# Editing a minibinder against a UPF0235 protein

The surface this minibinder covers is a patch of strands and loops on UPF0235 protein KHX55_00235, from Pseudomonadota. A phenylalanine, a tyrosine and a loop proline offer rings to rest against, while arginines, a lysine and a glutamate supply charge. The binder is a helical protein of 93 residues.

Target sequence: MHRVWEKSSRGIILRVRLAPNSSSCRKNGFFVTPEGEEYLKINVISVPEKGKANKELIAYLAKSLKMAKNEFEIISGELDRYKKILVRTDSENAAAQISRWTEEA

Starting binder sequence: HRLFAGLGEAGMRKTVQRVMMDVLFPEYGLEPVFENASPNQLRVLLRMWKDLADELLEFAKEHNPTEEEMKEAIRKLWEEKRAYYERLVRAAQ

Backbone model:
């Protein structure tokens, strides 16, 4: 239904809308931008300063997808709630896992 | 420095819309307006978004702005247009 990721030459690009200052780390549905880009809404607990929310987001993704933190890189939106995150993988199994995990929101 | 350096027109339009979201969603509360819109209201909002993006793309091509200059242009344009669009959205139900 919603597709919040795409394949690239460097791996998989995941689109996330980050919401800091939440009660828990969790997926919180989807948002479609006015231009039609789909983002997975993810809540994190930490405040949005000094990269704390970004670090918590990466930790949450790594744990959720059972991958190492260093396989994730924020490639767009470092200081923005709307982020594009590169997941460095060339595995079809990882792409299927990402697809299933993002669809369970 | 220059927000659009090295971008073609498609990249510029994408970047304009990204910066529009960065300003209009947090500063003017448009994010919940889009999220909660009825189908008729969403149609109005998408037309509005396209019209604003087209005008701001023209500004970007002409002025080659920094990010802050682009944000200020977005604020000025929205403040000029908001009463009109808010009325259209209310009327759309």
């Amino acid at each position: 239904m919603h597709r919040v990721w795409e394949k690239s030459s460097r791996g998989i690009i995941l689109r996330v809308r980050l919401a800091p200052n939440s009660s828990s780390c969790r997926k919180n549905g989807f948002f479609v931008t006015p231009e039609g880009e789909e983002y997975l809404k993810i809540n994190v607990i930490s405040v949005p300063e000094k990269g704390k929310a970004n670090k918590e987001l990466i930790a949450y993704l790594a744990k959720s997808l059972k991958m190492a933190k260093n396989e994730f890189e924020i490639i767009s939106g470092e200081l923005d709630r709307y982020k594009k995150i590169l997941v460095r993988t060339d595995s079809e199994n990882a792409a299927a896992q990402i697809s299933r995990w993002t669809e369970e929101a | 420095h220059r927000l659009f350096a090295g971008l073609g027109e498609a990249g510029m339009r994408k970047t304009v819309q990204r910066v529009m979201m960065d300003v209009l969603f947090p500063e003017y509360g448009l994010e919940p307006v889009f999220e909660n819109a009825s189908p008729n209201q969403l149609r109005v909002l998408l037309r509005m978004w396209k019209d604003l993006a087209d005008e701001l793309l023209e500004f970007a091509k002409e002025h080659n702005p920094t990010e802050e200059e682009m944000k200020e242009a977005i604020r000025k344009l929205w403040e000029e247009k908001r009463a009109y669009y808010e009325r259209l959205v209310r009327a759309a139900q």

All structures and binding changes here come from a computational model, with nothing measured. Each variant is built on the running best and compared with it, beginning with the starting design.

## R18E and L46F

Together, R18E and L46F are expected to hurt binding. Binder R18, in helix 1, has no consistent target contact, while L46, in helix 3, rests against target P34. The variant cannot be placed reliably on the target, so its contacts are unknown. Either the charge reversal or the bulkier ring could be responsible.

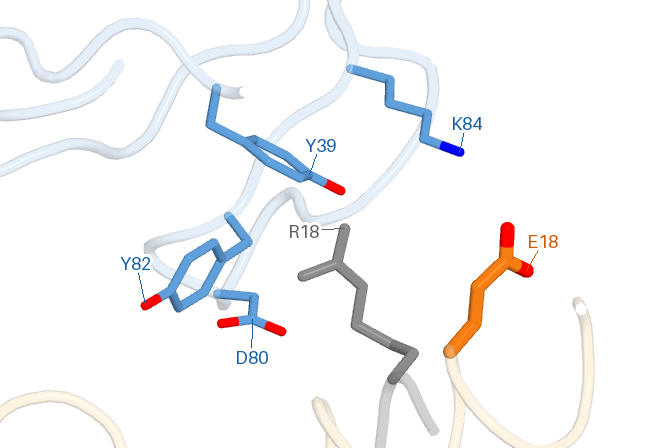
R18E near target Y39, D80, Y82 and K84, with the old side chain in gray, the new one in orange and target residues in blue. Throughout, dashed lines are the polar contacts of just the one model drawn; only those that persist from model to model count as bonds in the text.

## M21L and E31D

The pairing of M21L with E31D is predicted to be damaging. Binder M21, in helix 1, lies against target T33 and Y82. Binder E31, in helix 2, forms salt bridges with target R17 and R81 and a hydrogen bond to Y82. No dependable complex emerges for the variant. Both replacements shorten a side chain, so either may leave its partners out of reach.

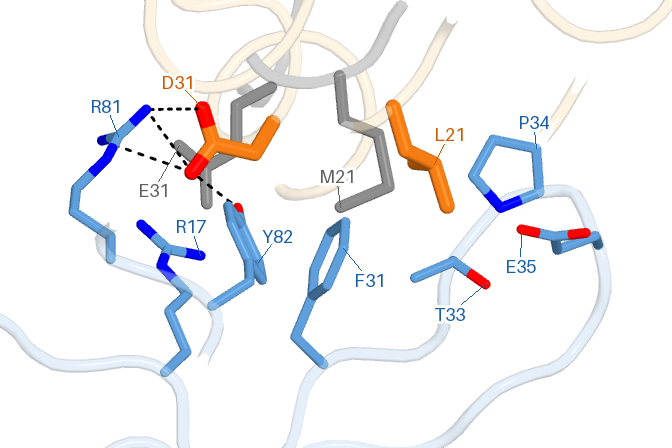
M21L and E31D with target R17, F31, T33, P34, E35, R81 and Y82.

## M21W

On its own, M21W is expected to hurt. Tryptophan offers target T33 and Y82 more surface than methionine does, but it is also much less flexible. With the variant's placement uncertain, the contacts do not explain the result.

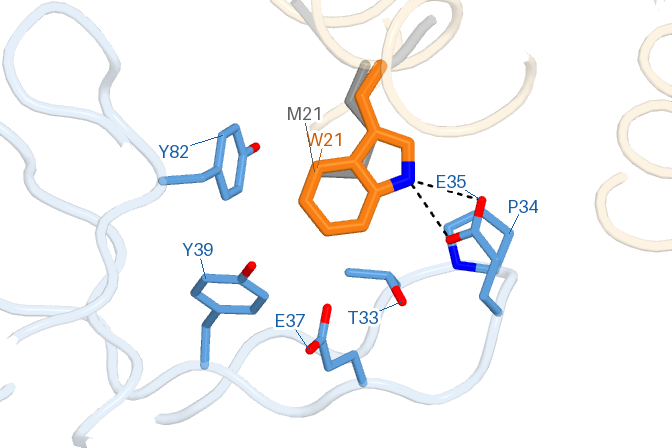
M21W beside target T33, P34, E35 and Y82.

## Q17E

The replacement Q17E is predicted to be damaging. Binder Q17, in helix 1, sits against target E35. Glutamate keeps nearly the same shape but adds a negative charge beside that acid. Repulsion is a reasonable inference, though there is no trustworthy structure to show it.

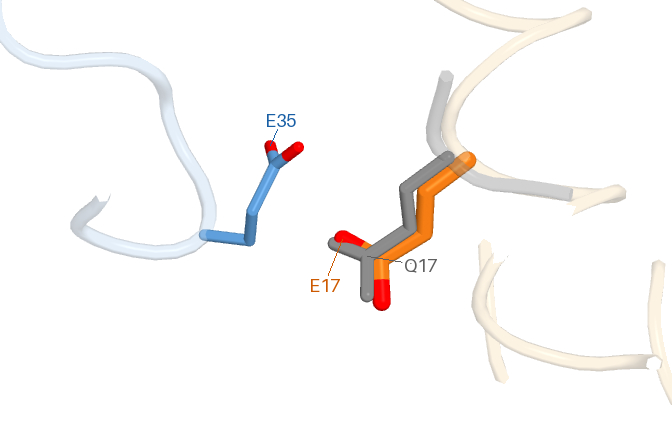
Q17E next to target E35.

## E35R

Reversing a binder charge with E35R is expected to hurt. Binder E35, in helix 2, makes salt bridges with target R17 and K41 and leans on F31. The new arrangement is unresolved, but an arginine here would presumably turn attraction to those basic residues into repulsion.

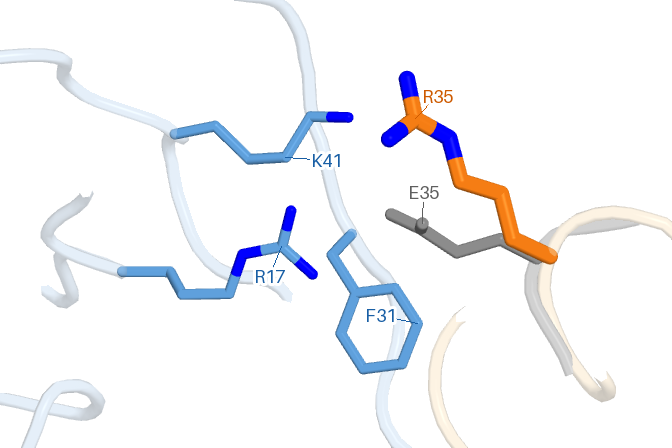
E35R, overlaid on the earlier design's pose, with target R17, F31 and K41.

## E35D

At the same binder position, E35D is also predicted to be damaging, and no clear binding mode appears. Aspartate keeps the charge but is one methylene shorter. This suggests that reaching target R17 and K41 while lying against F31 takes glutamate's length as well as its charge.

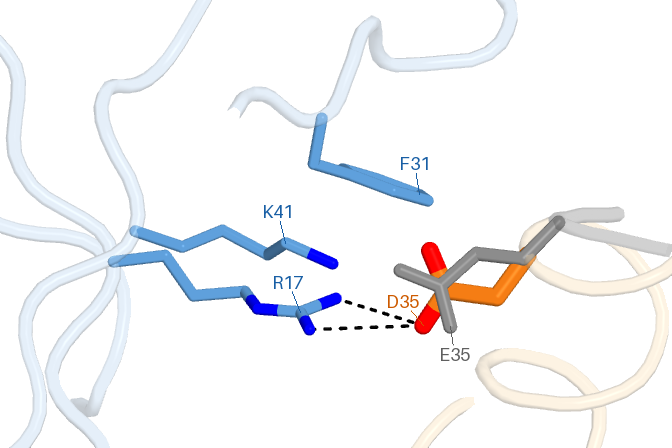
E35D with target R17, F31 and K41.

## F34I

F34I, in binder helix 2, is expected to hurt. The original phenylalanine lies against target P34, and aromatic faces generally pair well with proline rings. Branched isoleucine has no such face, which may be why the model cannot settle on a complex.

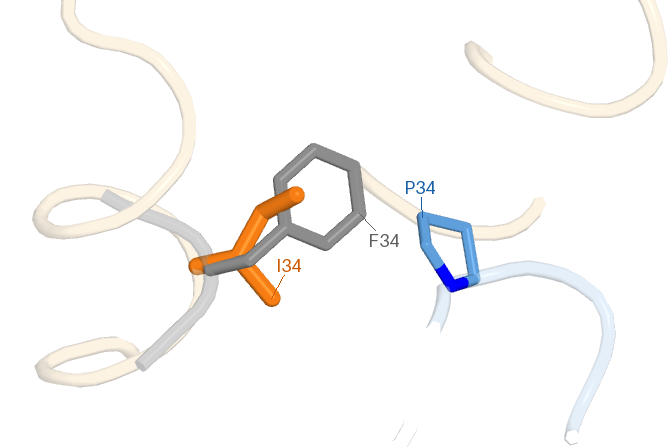
F34I, overlaid on the earlier design's pose, beside target P34.

## L46Q

L46Q is predicted to be tolerated, leaving binding about the same. Where the binder's leucine rests on target P34, glutamine only grazes T33, P34 and G36, and binder M21 loses its contact with target T33. The position seems to accept this polar side chain without gaining from it here. The starting design remains the running best.

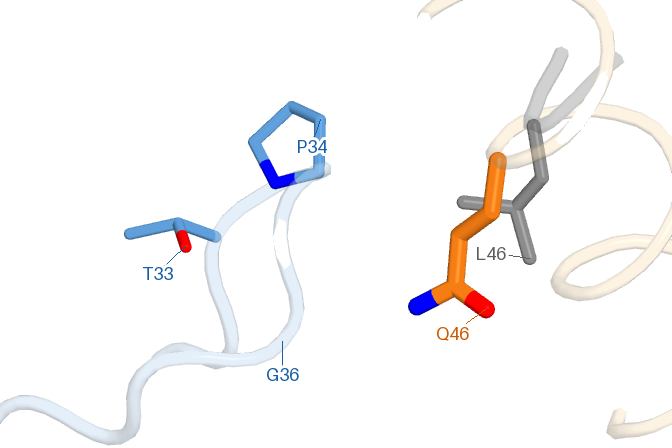
L46Q with target T33, P34 and G36.

## V16I and D22E

Combining V16I and D22E in helix 1 is expected to hurt. Binder V16 makes no lasting target contact, and binder D22 sits near the similarly charged target D80. A longer acid might sharpen that repulsion, or isoleucine might disturb the binder's own packing. The variant's contacts are too uncertain to tell.

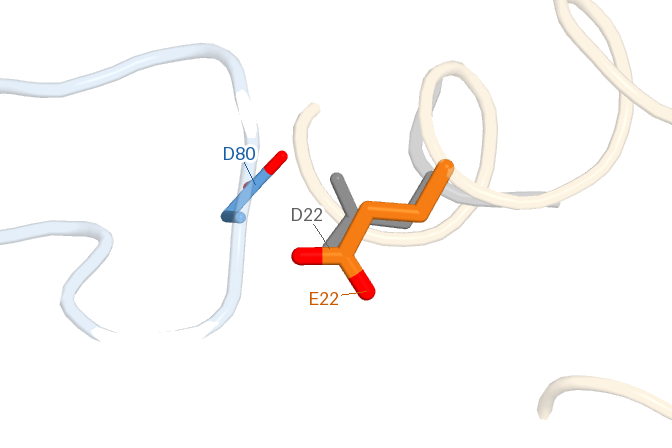
D22E near target D80.

## Q17R and F25Q

A variant carrying Q17R and F25Q is predicted to be damaging. Binder Q17 meets target E35, while binder F25, also in helix 1, covers target F31 and P34. Losing that aromatic cover is a plausible cause, but the replacements arrive together and give no reliable structure, so neither can be singled out.

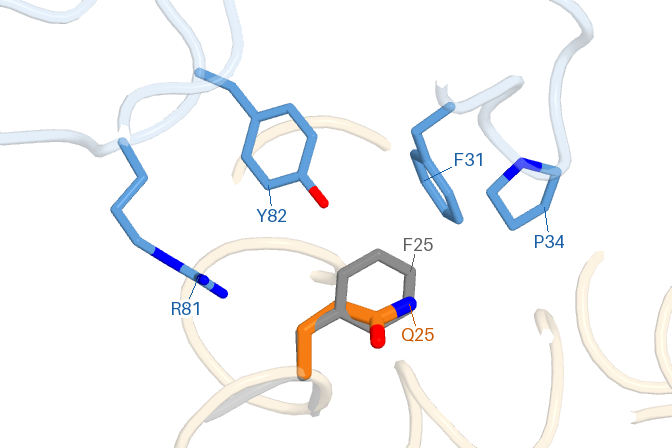
F25Q, overlaid on the earlier design's pose, with target F31, P34, R81 and Y82.

## Q17R and M21W

Together, Q17R and M21W are expected to help. Binder W21 keeps methionine's contacts with target T33 and Y82 and extends to P34, while binder R17 only brushes target E35. Elsewhere, binder E31 now lies against target F31, binder L42 meets target V32, and binder W49 donates a hydrogen bond to target E35.

Since M21W alone is predicted to hurt, its value appears to depend on position 17. Perhaps a positive charge near the acidic loop favors a seating in which the large ring fits, although the arginine's light contact does not establish this. Both replacements are carried forward in the new running best.

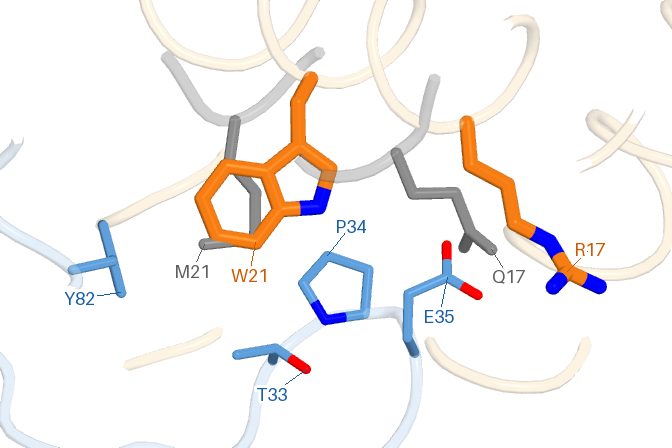
Q17R and M21W with target T33, P34, E35 and Y82.

## E31L

E31L is predicted to be severely damaging. In the running best, binder E31 pairs with target R17 and R81, hydrogen bonds to Y82 and touches F31. The variant has no well-defined position on the target. Leucine can supply only nonpolar contact, so the loss of the polar network is the likely reason.

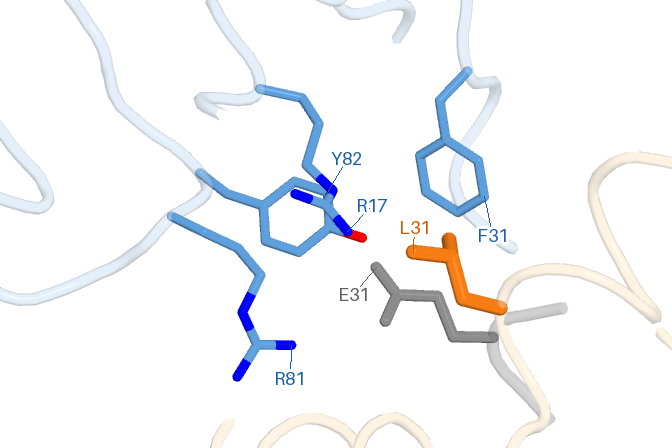
E31L among target R17, F31, R81 and Y82.

## V33E and L46N

V33E with L46N is expected to hurt a great deal. Binder V33, in helix 2, has no regular target partner, whereas L46 contacts target P34. Asparagine may be too short to reach the loop, or the added acid may unsettle helix 2. Without a credible complex, the cause stays open.

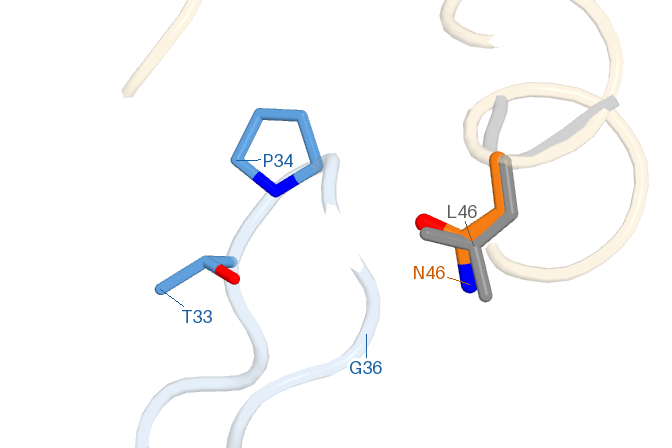
L46N, overlaid on the earlier design's pose, with target T33, P34 and G36.

## R17K and E31D

The binder replacements R17K and E31D are predicted to be very damaging, although both preserve charge. Binder R17 lightly touches target E35, and binder E31 bridges target R17 and R81. The new contacts cannot be determined. Both variants containing E31D fare poorly, which fits a need for glutamate's reach, but neither tests it alone.

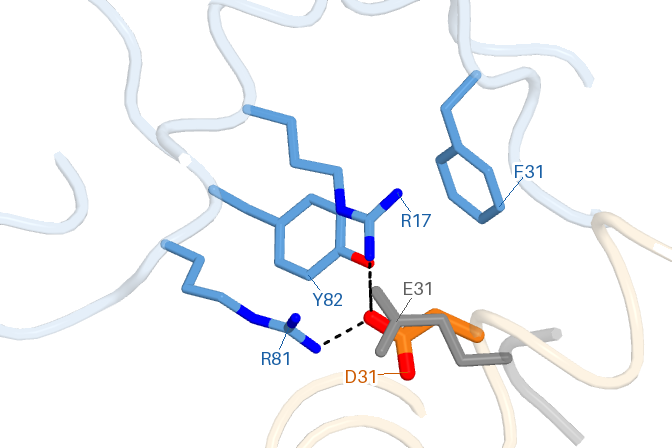
E31D among target R17, F31, R81 and Y82.

## P26F

P26F, in helix 1, is expected to help greatly. The binder's proline has no persistent target contact, and the phenylalanine only skims target R81 and Y82. Next door, binder F25 gains contact with target Y82.

These changes seem small for so large an effect. Proline restricts the backbone and lacks the amide hydrogen used in helical hydrogen bonds, so removing it may let this stretch sit better against the target. The variant becomes the running best.

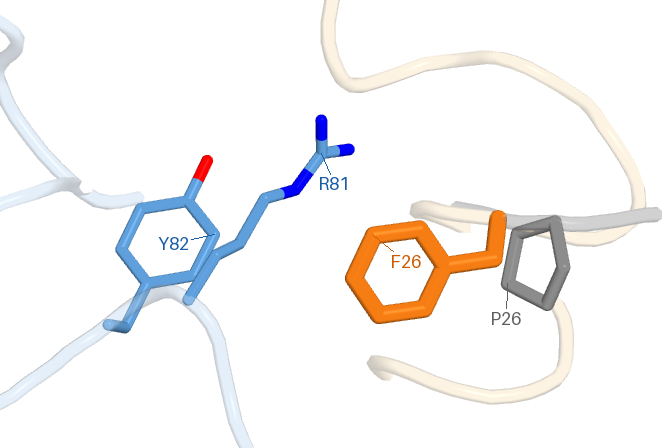
P26F beside target R81 and Y82.

## K14R and W21M

Making K14R alongside the reversion W21M is predicted to be strongly damaging. Binder K14 has no stable target contact in the running best. Binder W21, however, now spans target T33, P34, E35 and Y82 and hydrogen bonds to that glutamate. Methionine lacks both the broad ring and its NH donor, making it the likelier cause, but the variant's placement is unclear and K14R may contribute.

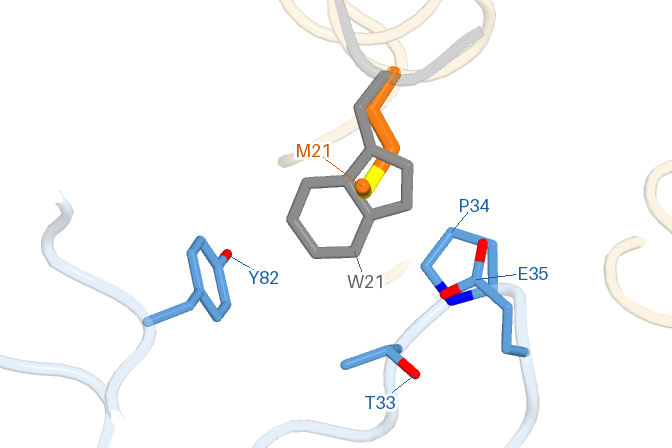
W21M, overlaid on the earlier design's pose, with target T33, P34, E35 and Y82.

## W21V

The single replacement W21V is expected to hurt badly, and it yields no convincing complex. Valine is probably too small to stretch from the target's P34 loop to Y82, and its side chain cannot hydrogen bond to target E35. Its branching also tends to suit helices poorly.

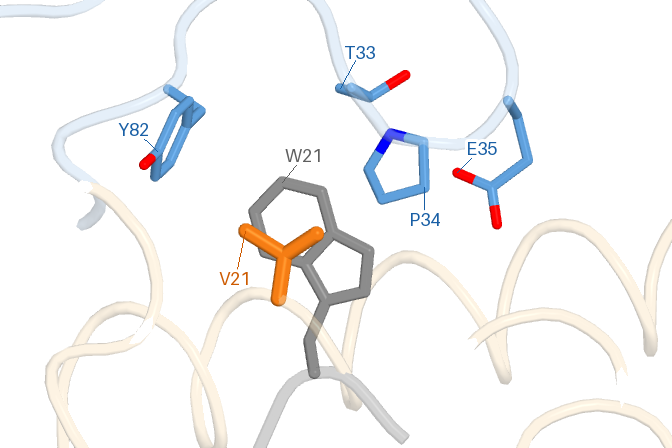
W21V with target T33, P34, E35 and Y82.

## W49K

In helix 3, W49K is predicted to be highly damaging. Binder W49 rests on target P34 and hydrogen bonds to target E35. Lysine could in principle pair with that acid, yet the model finds no secure arrangement. The inference is that a flexible positive charge cannot stand in for a ring that covers the proline while holding a donor in place.

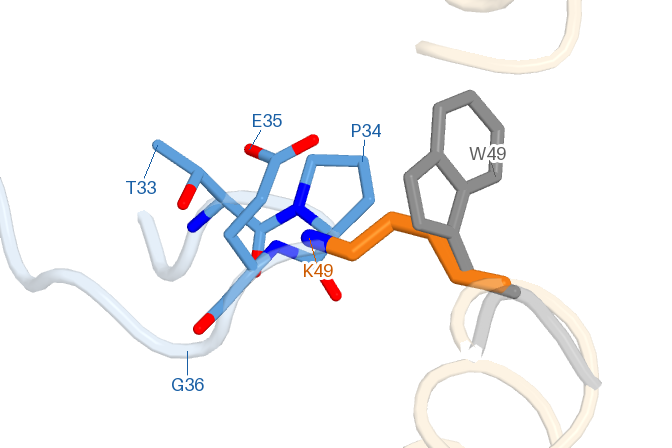
W49K, overlaid on the earlier design's pose, with target T33, P34, E35 and G36.

## L46Q with R17, W21 and F26 in the binder

Made on the current running best, L46Q is predicted to be advantageous. Glutamine keeps leucine's contact with target P34 and adds a hydrogen bond to the backbone of target T33. The same replacement is roughly neutral in the starting design, so the intervening changes may position helix 3 where the amide can reach its partner. It is carried forward.

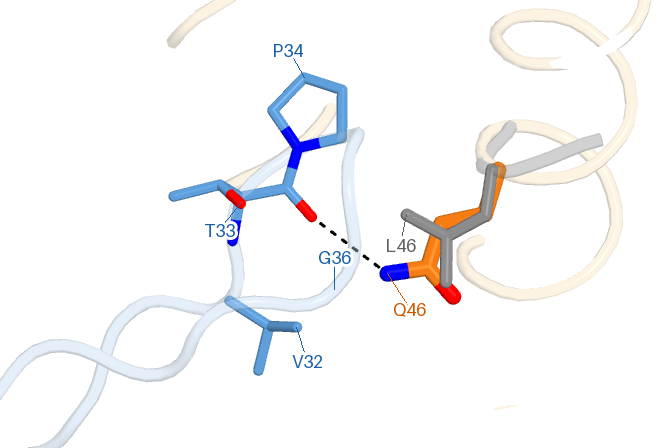
L46Q with target V32, T33, P34 and G36.

## The design with Q17R, M21W, P26F and L46Q

The overall best design carries Q17R, M21W, P26F and L46Q. It is predicted to bind far better than the starting design, and its interface is modelled with confidence.

Final binder sequence: HRLFAGLGEAGMRKTVRRVMWDVLFFEYGLEPVFENASPNQLRVLQRMWKDLADELLEFAKEHNPTEEEMKEAIRKLWEEKRAYYERLVRAAQ

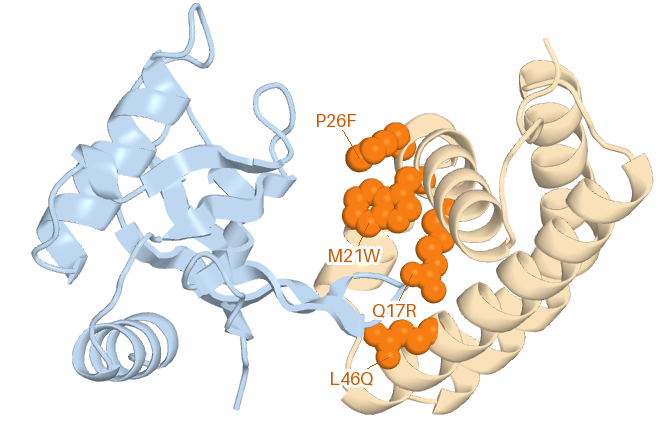
The whole final complex, with the target in pale blue, the binder in pale orange and the side chains that differ from the start as orange spheres.

## What this target wants from a binder

The predictions favor aromatic side chains gathered around target P34. Binder F25 and F34 cover that proline and target F31. Binder W21 and W49 also lie against the proline while hydrogen bonding to target E35, and W21 reaches across to target Y82. Tryptophan at binder position 21 is favored in the company of arginine at position 17, which ends up against target E35.

For the basic part of the surface, the predictions favor glutamates: binder E31 for target R17 and R81, and binder E35 for target R17 and K41. Along helix 3, binder L42 gives target V32 a nonpolar partner, and Q46 can bond to the backbone of target T33 once the other replacements are present. Phenylalanine is strongly preferred to proline at binder position 26, perhaps indirectly, since it is not among the final design's main contacts.

The changes to avoid, by these predictions, are trading the binder's interface aromatics for smaller or charged side chains, shortening its salt-bridging glutamates or removing their negative charge, and placing an acid at binder position 17. Context matters as well: a replacement predicted to be neutral or damaging alone can be favored once other positions facing the same target loop have changed.